# Nanobody variants against a Patescibacteria triosephosphate isomerase

Target, triosephosphate isomerase from the Patescibacteria group: MKTLIIANWKMNPKSLKEAQELFEVVKAGVKKNKNVEVVICPPFMYLPALINKGLAIGAQNCHWEAQGAYTGEVSPAMLADAGAEYIILGHSERRRYLGETDEIINLKLKAALKARLKPIICIGEKEGEGIESVVENQLTKILVNIPGGQLKNIIIMYEPVWAISTTAGCKKCSPDEALSASLFIRRVIAKLYSRFFSDQITIVYGGSVDSKNIADYVVKAGLAGALVGAASLKAEEFIKIVKTL

Starting nanobody (VHH): QVQLVESGGGMVQPGGSLRLSCAASGFTFKYFDMAWVRRAPGKGPEWVSTIDVIEDSIYYADSVKGRFTISRDNAKNTLYLQMNSLKPEDTALYYCARNAKFRPEIGLSGLDYWGQGTQVTVSS

Predicted complex (target, then binder):
């Protein structure tokens, strides 16, 4: 029932000291809000310093094996043992730059659930792609062999890739378009499982949000929350996003 | 911009029939459950019927069951209400409404956009 606001720090900030400062300012600014669950997702290097410090912590990736000969990888078991609660899987940047496929994301999802993390599964179509074919295919592949009883533990993050701003002239996904997409996502899940299980899944918006528009996506369009990128690195703006809710 | 425009209202004698239409624009019609709501003179809104996006889940208020038929044409972005065996108590302003919730619901919960309505008057 709480609105979920996830700060995806991506590969920022540059130092542990800055990470701790950002965390403490955000924590202090959001501490009175009982309507919102705030999750901070820092880079791996900062996780141990921020875990158990008053806000929920998530990871930005994991491997699907619990341990083994996977030099450089971090497992869901390691993250859960450290005290992480959430994990972002299949973010568009990982799909684009690191070649993550829906099949790989399915493996990571199963492992995250087994470790009792709360996975945040990122989906969305690119410019020129139809939501019906692309997003349905992503969901079908990612949810292979996931029992319906686990859907209450999964967060779907919808981010239309055409709406992420990296260049001049990028389009915005309107709150009504986000609502439309969320209803389509729930229908796909209802087809794969049932309306009962589809109602239990959490759907958040992953496009550009700020304090001026967040209520349009969460209150008006009824999304369960947002995954916040660039604005999450600006403590005052991120606190304002939370306080607006 | 979401728009819902009702038509097909009018005056009719008891026992008569009318077919209401609602033209939808500004949103992806086929993704939304749709409803008819009516407001009788001096009364609050009353839910009449709801239809699912694929027409597999259709619900009616008890007062209209067996007499009214809701339908939709997703290719034409149009919602319909066939009203048969009309009674004086069916006299009301009839609204087309969009349901923003995933589950089809009985009643007014989840109806986020409403049209201006079309008047139906049943009198002898």

The site was a helical patch of the target, with Leu179, Leu183 and Phe184 lying among acidic residues (Glu132, Asp176, Asp199) and arginines (Arg186, Arg187, Arg195). All three CDR loops of the binder reached it. Numbering is sequential along each chain, so residues named here belong to the binder up to 124 and to the target above that. All structures and outcomes came from computation, not from experiment.

## CDR3 and the Asp176 to Asp199 stretch

The first candidate, Phe102Val, ranked lower than the starting design. In CDR3, Phe102 had rested against target Arg186, Arg187, Arg195 and Ser198, whereas valine reached only Arg186. Binder Tyr31 and Val53 also lost contacts with Arg187, although Ile54 and Glu55 settled against Arg195. Arginine side chains offer broad surfaces to an aromatic ring, and valine was probably too small to cover them.

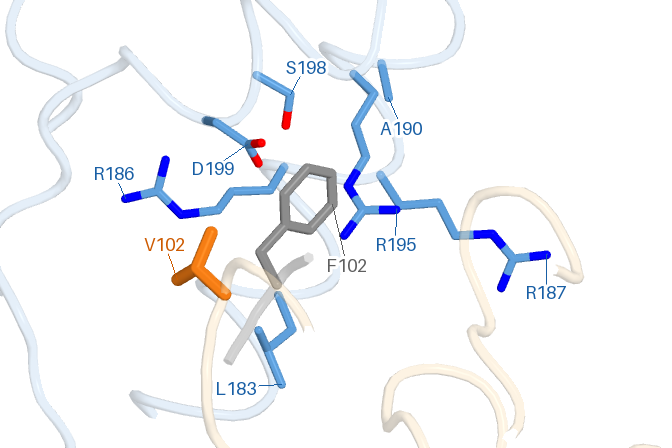
Phe102Val, with the old side chain in gray, the new one in orange and target residues including Arg186, Arg187 and Arg195 in blue. Only one of the repeated predictions is pictured each time, with dashes for its possible hydrogen bonds; only those that persist from model to model count as bonds in the text.

Arg98Leu/Phe102Met/Arg103Thr was predicted to be very harmful. These CDR3 edits removed the ring along with the salt bridges from Arg98 to target Asp176 and from Arg103 to target Asp199. The candidate could not be placed reliably on the target, so its contacts were unknown and no single edit could be blamed.

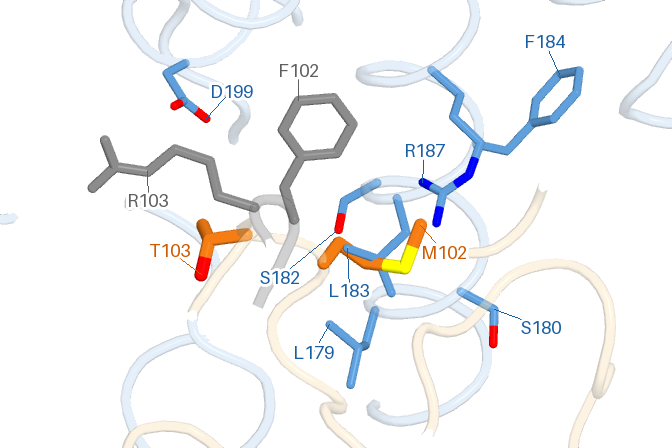
Phe102Met and Arg103Thr overlaid on the earlier design's pose, near target Leu183, Arg187 and Asp199.

Asp112Lys, also in CDR3, had a strongly negative predicted effect. Asp112 had sat close to the like-charged target Asp176, so a lysine might have been expected to turn repulsion into attraction. Instead, no dependable model of the complex emerged, and the contacts did not explain why.

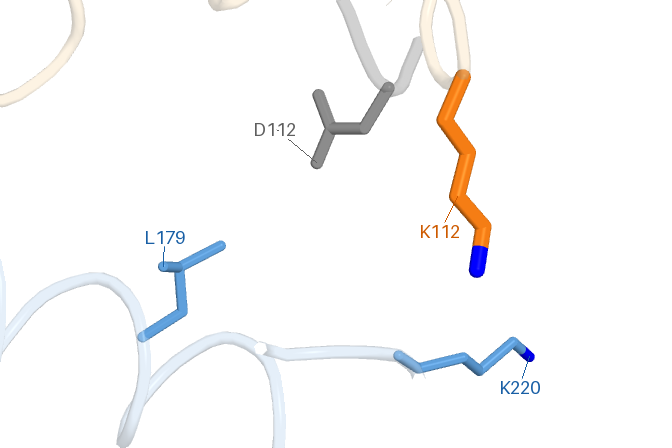
Asp112Lys overlaid on the earlier design's pose, with target Leu179 and Lys220.

## CDR2 beside Arg195

Glu55Asp ranked higher than the start and became the best design so far. Glu55 had made no consistent contact, but aspartate formed a salt bridge with target Arg195, and the neighbouring Ile54 came to lie against the same arginine. As the charge was unchanged, the shorter side chain presumably held its carboxylate in a better position.

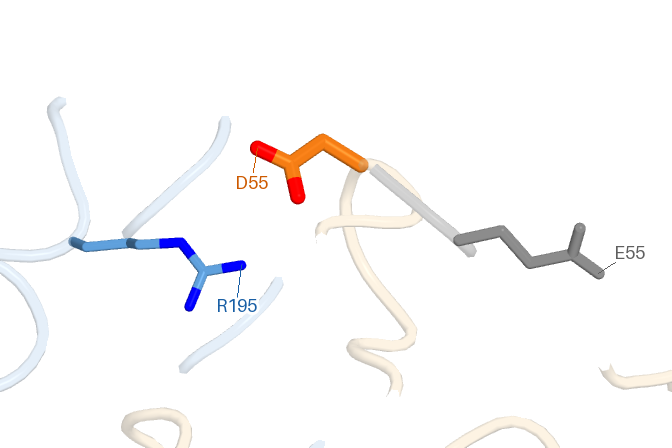
Glu55Asp beside target Arg195, with the old binder overlaid on the new pose.

## CDR1 beside Glu132

With Asp55 carried forward, Tyr31Leu ranked far lower. Tyr31 had lain against target Glu132, Ser180 and Phe184 and formed a hydrogen bond to Glu132. Leucine still touched Ser180 and Phe184 but lost Glu132 entirely. Tyrosine seemed to suit this spot by offering both a ring for the nonpolar surface and a hydroxyl for the nearby acid.

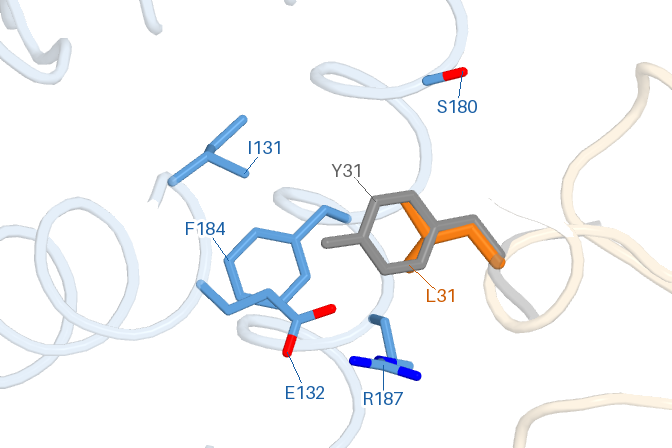
Tyr31Leu among target Ile131, Glu132, Ser180, Phe184 and Arg187.

## The arginine patch and its borders

Phe27His/Asp52Gln/Phe102Gln, with an edit in each CDR, was predicted to be harmful. Position 27 only grazed target Asp176 with either side chain, and at position 52 a salt bridge to Arg195 became a hydrogen bond. Gln102 gave up the ring's packing for hydrogen bonds to target Ser182, Arg186 and the Ala221 backbone. Binder Arg103 lost its bridge to Asp199 and ended up near the like-charged Arg186. New bonds from Val53 and Asp56 to Arg187 apparently did not compensate, though the edits' effects could not be separated.

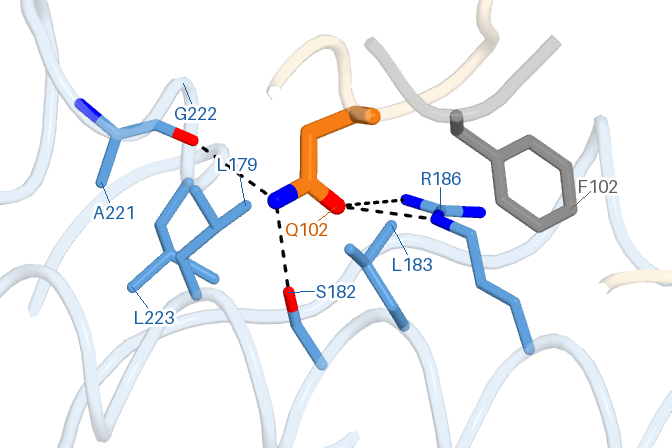
Phe102Gln near target Ser182, Arg186, Ala221 and Gly222, with the old binder overlaid on the new pose.

For Val53Ala/Ile54Phe/Phe102Trp the predicted effect was positive, and all three edits joined Asp55 in the best design so far. In CDR2, Ala53 traded valine's packing against target Arg187 for a backbone hydrogen bond to it. Phe54 kept isoleucine's contacts with Arg187 and Arg195 and extended to Ala190 and Lys191. Trp102 covered the same residues as phenylalanine, added Leu183, Ala190 and Asp199, and formed a hydrogen bond to Asp199. Larger rings plausibly filled this surface better, and tryptophan has a ring NH to donate, but the credit belonged to the combination.

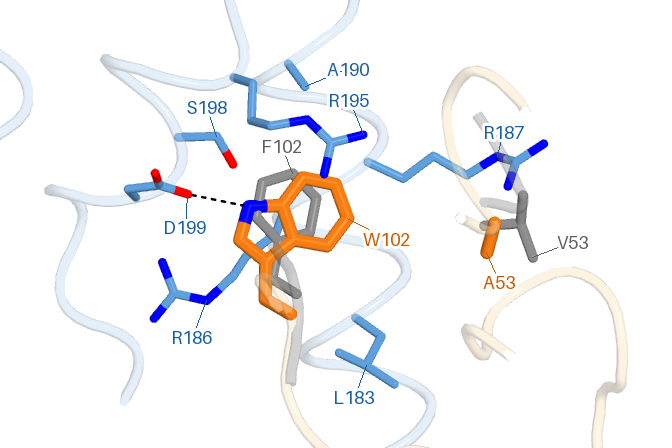
Phe102Trp and Val53Ala with target residues including Leu183, Arg187, Ala190 and Asp199.

Lys30Arg/Phe32Tyr/Trp102Val ranked much lower than that design. In CDR1, Arg30 preserved lysine's salt bridge to target Glu132, and Tyr32 kept the contacts with Leu179, Ser180 and Leu183 while adding a hydrogen bond to Ser180. Val102, however, packed only against Leu183 and Arg186, and had a backbone bond to Arg195 in place of the bond to Asp199. Binder Ala53 also let go of Arg187. Given the earlier result for valine alone, position 102 was the likeliest cause.

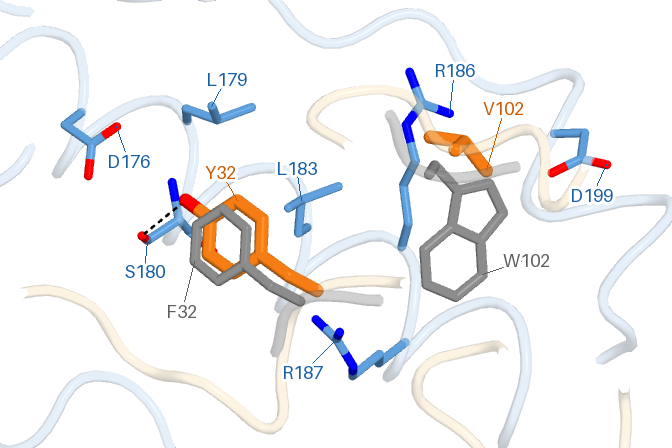
Trp102Val and Phe32Tyr with target residues including Leu179, Ser180, Leu183 and Arg186.

The prediction for Lys30Asn/Asp55His/Arg98Tyr was strongly negative. Each edit removed a charged partner of the target: Lys30 had paired with Glu132, Asp55 with Arg195, and Arg98 with Asp176. Losing salt bridges in all three loops may have left the binder poorly anchored, but its placement was too uncertain to show new contacts.

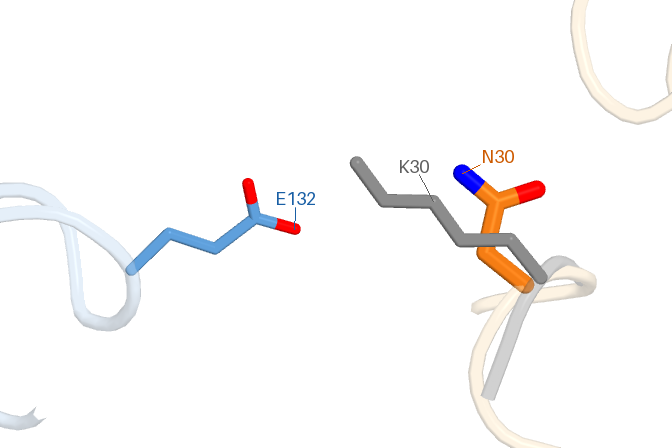
Lys30Asn overlaid on the earlier design's pose, beside target Glu132.

## CDR1 and the Leu179 to Arg187 stretch

Asp33Asn was predicted to be helpful and was kept in the best design so far. Asp33 had formed a salt bridge with target Arg187 in the starting design, but by this stage it had no stable contact, and neither did asparagine. The only gain was that binder Tyr31 now leaned on Arg187, so the benefit may have been indirect.

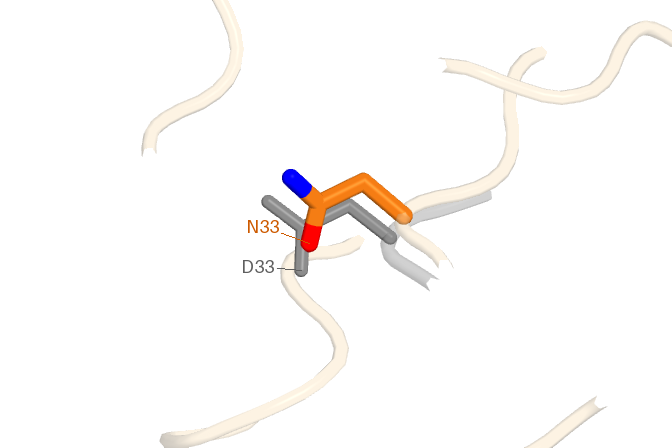
Asp33Asn, with no target residue close enough to be drawn.

On that background, Phe32Met ranked about the same and was not carried forward. Methionine retained the ring's contacts with target Ser180 and Leu183 but not with Leu179. A flexible hydrophobic side chain appeared to be an adequate substitute here.

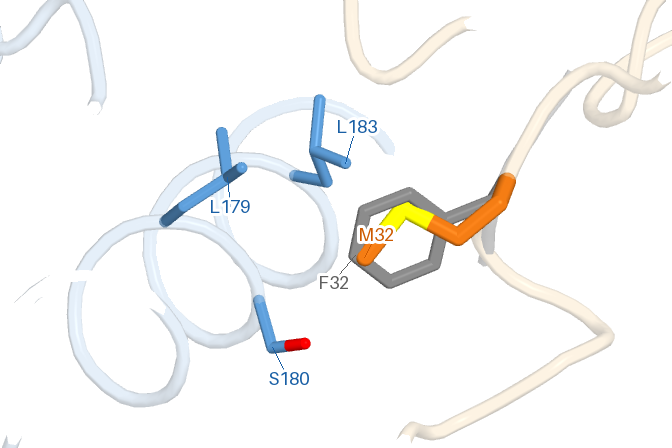
Phe32Met beside target Leu179, Ser180 and Leu183.

## The surface around Arg187 and Ala190

Phe54Asn ranked lower than the best design so far. The CDR2 ring had spanned target Arg187, Ala190, Lys191 and Arg195, while asparagine offered just a hydrogen bond to Arg187. Binder Ala53 also lost its backbone bond to Arg187, and Trp102 its packing against Asp199. A small polar group probably could not replace the ring's broad nonpolar contact.

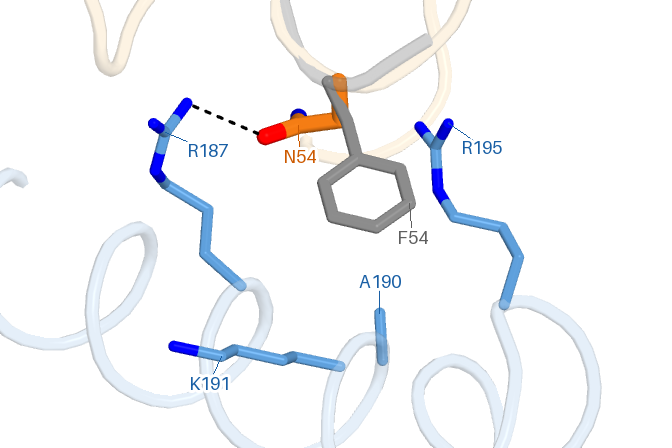
Phe54Asn with target Arg187, Ala190, Lys191 and Arg195.

At the same position, Phe54Arg was predicted to be very harmful. Arginine made a salt bridge to target Asp199 and a hydrogen bond to Ser198, and binder Ser57 and Tyr59 gained hydrogen bonds to Arg195. However, Arg54 left Arg187 and Lys191 and put a positive charge beside Arg195, while Trp102 lost Leu183, Arg187 and Ala190. Repulsion and disturbance of the tryptophan likely outweighed the new polar bonds.

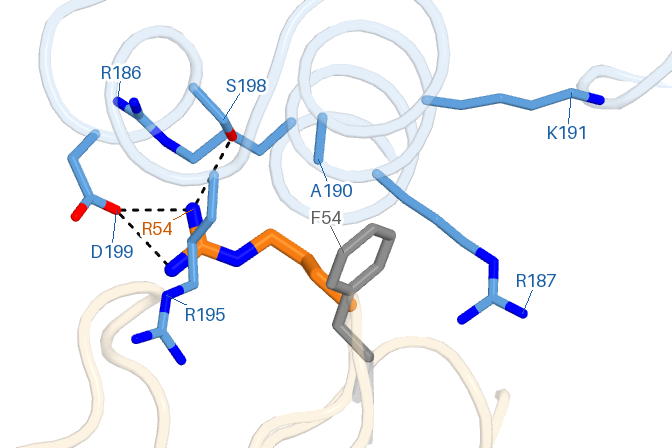
Phe54Arg with target residues including Arg186, Arg195, Ser198 and Asp199.

Lys30Phe/Ala53Val/Trp102Val ranked far lower. Phe30 lay against target Arg187 but had no salt bridge to Glu132, and positions 30 and 53 both lost their backbone bonds to Arg187. Val102 kept the backbone bond to Arg195, yet its packing shrank to Arg186 alone. Binder Tyr31 and Phe54 also slipped off Arg187 and Lys191, respectively. The result matched the other Val102 candidates, although any of the edits could have contributed.

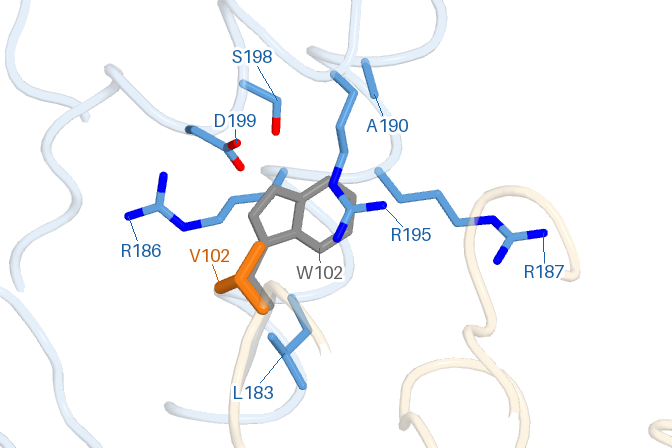
Trp102Val with target residues including Leu183, Arg186, Arg195 and Asp199.

## The whole interface

The best design overall carried Asp33Asn/Val53Ala/Ile54Phe/Glu55Asp/Phe102Trp. It ranked far higher than the start, and its interface was predicted with confidence.

Final sequence: QVQLVESGGGMVQPGGSLRLSCAASGFTFKYFNMAWVRRAPGKGPEWVSTIDAFDDSIYYADSVKGRFTISRDNAKNTLYLQMNSLKPEDTALYYCARNAKWRPEIGLSGLDYWGQGTQVTVSS

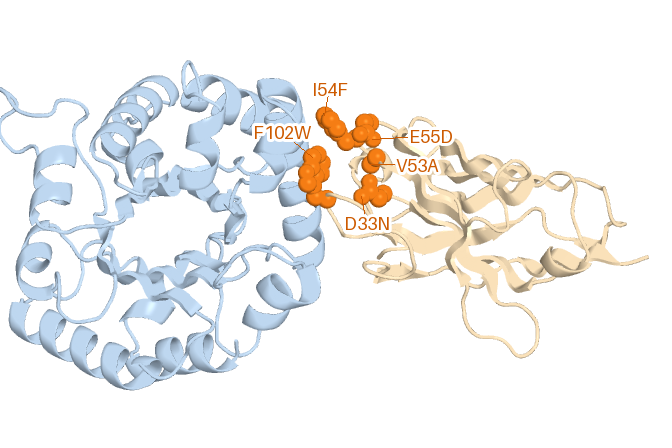
The final complex, with the target in pale blue, the binder in pale orange and the side chains that differ from the start as orange spheres.

The predictions favored aromatic side chains over the target's arginine patch, with Trp102 and Phe54 sharing the surface around Arg187, Ala190 and Arg195. In CDR1 they favored Tyr31 between target Glu132 and Phe184, either phenylalanine or methionine at 32, and neutral asparagine over aspartate at 33.

Around these, the preferred design paired opposite charges: binder Lys30 with Glu132, Asp52 and Asp55 with Arg195, Arg98 with Asp176, and Arg103 with Asp199. Of those positions, only 55 was edited alone, and there aspartate outranked glutamate.

The predictions argued against valine at 102, leucine at 31, a small polar or positive residue at 54, and combinations that stripped several salt bridges. They also disfavored lysine at 112, however attractive it looked from charge alone.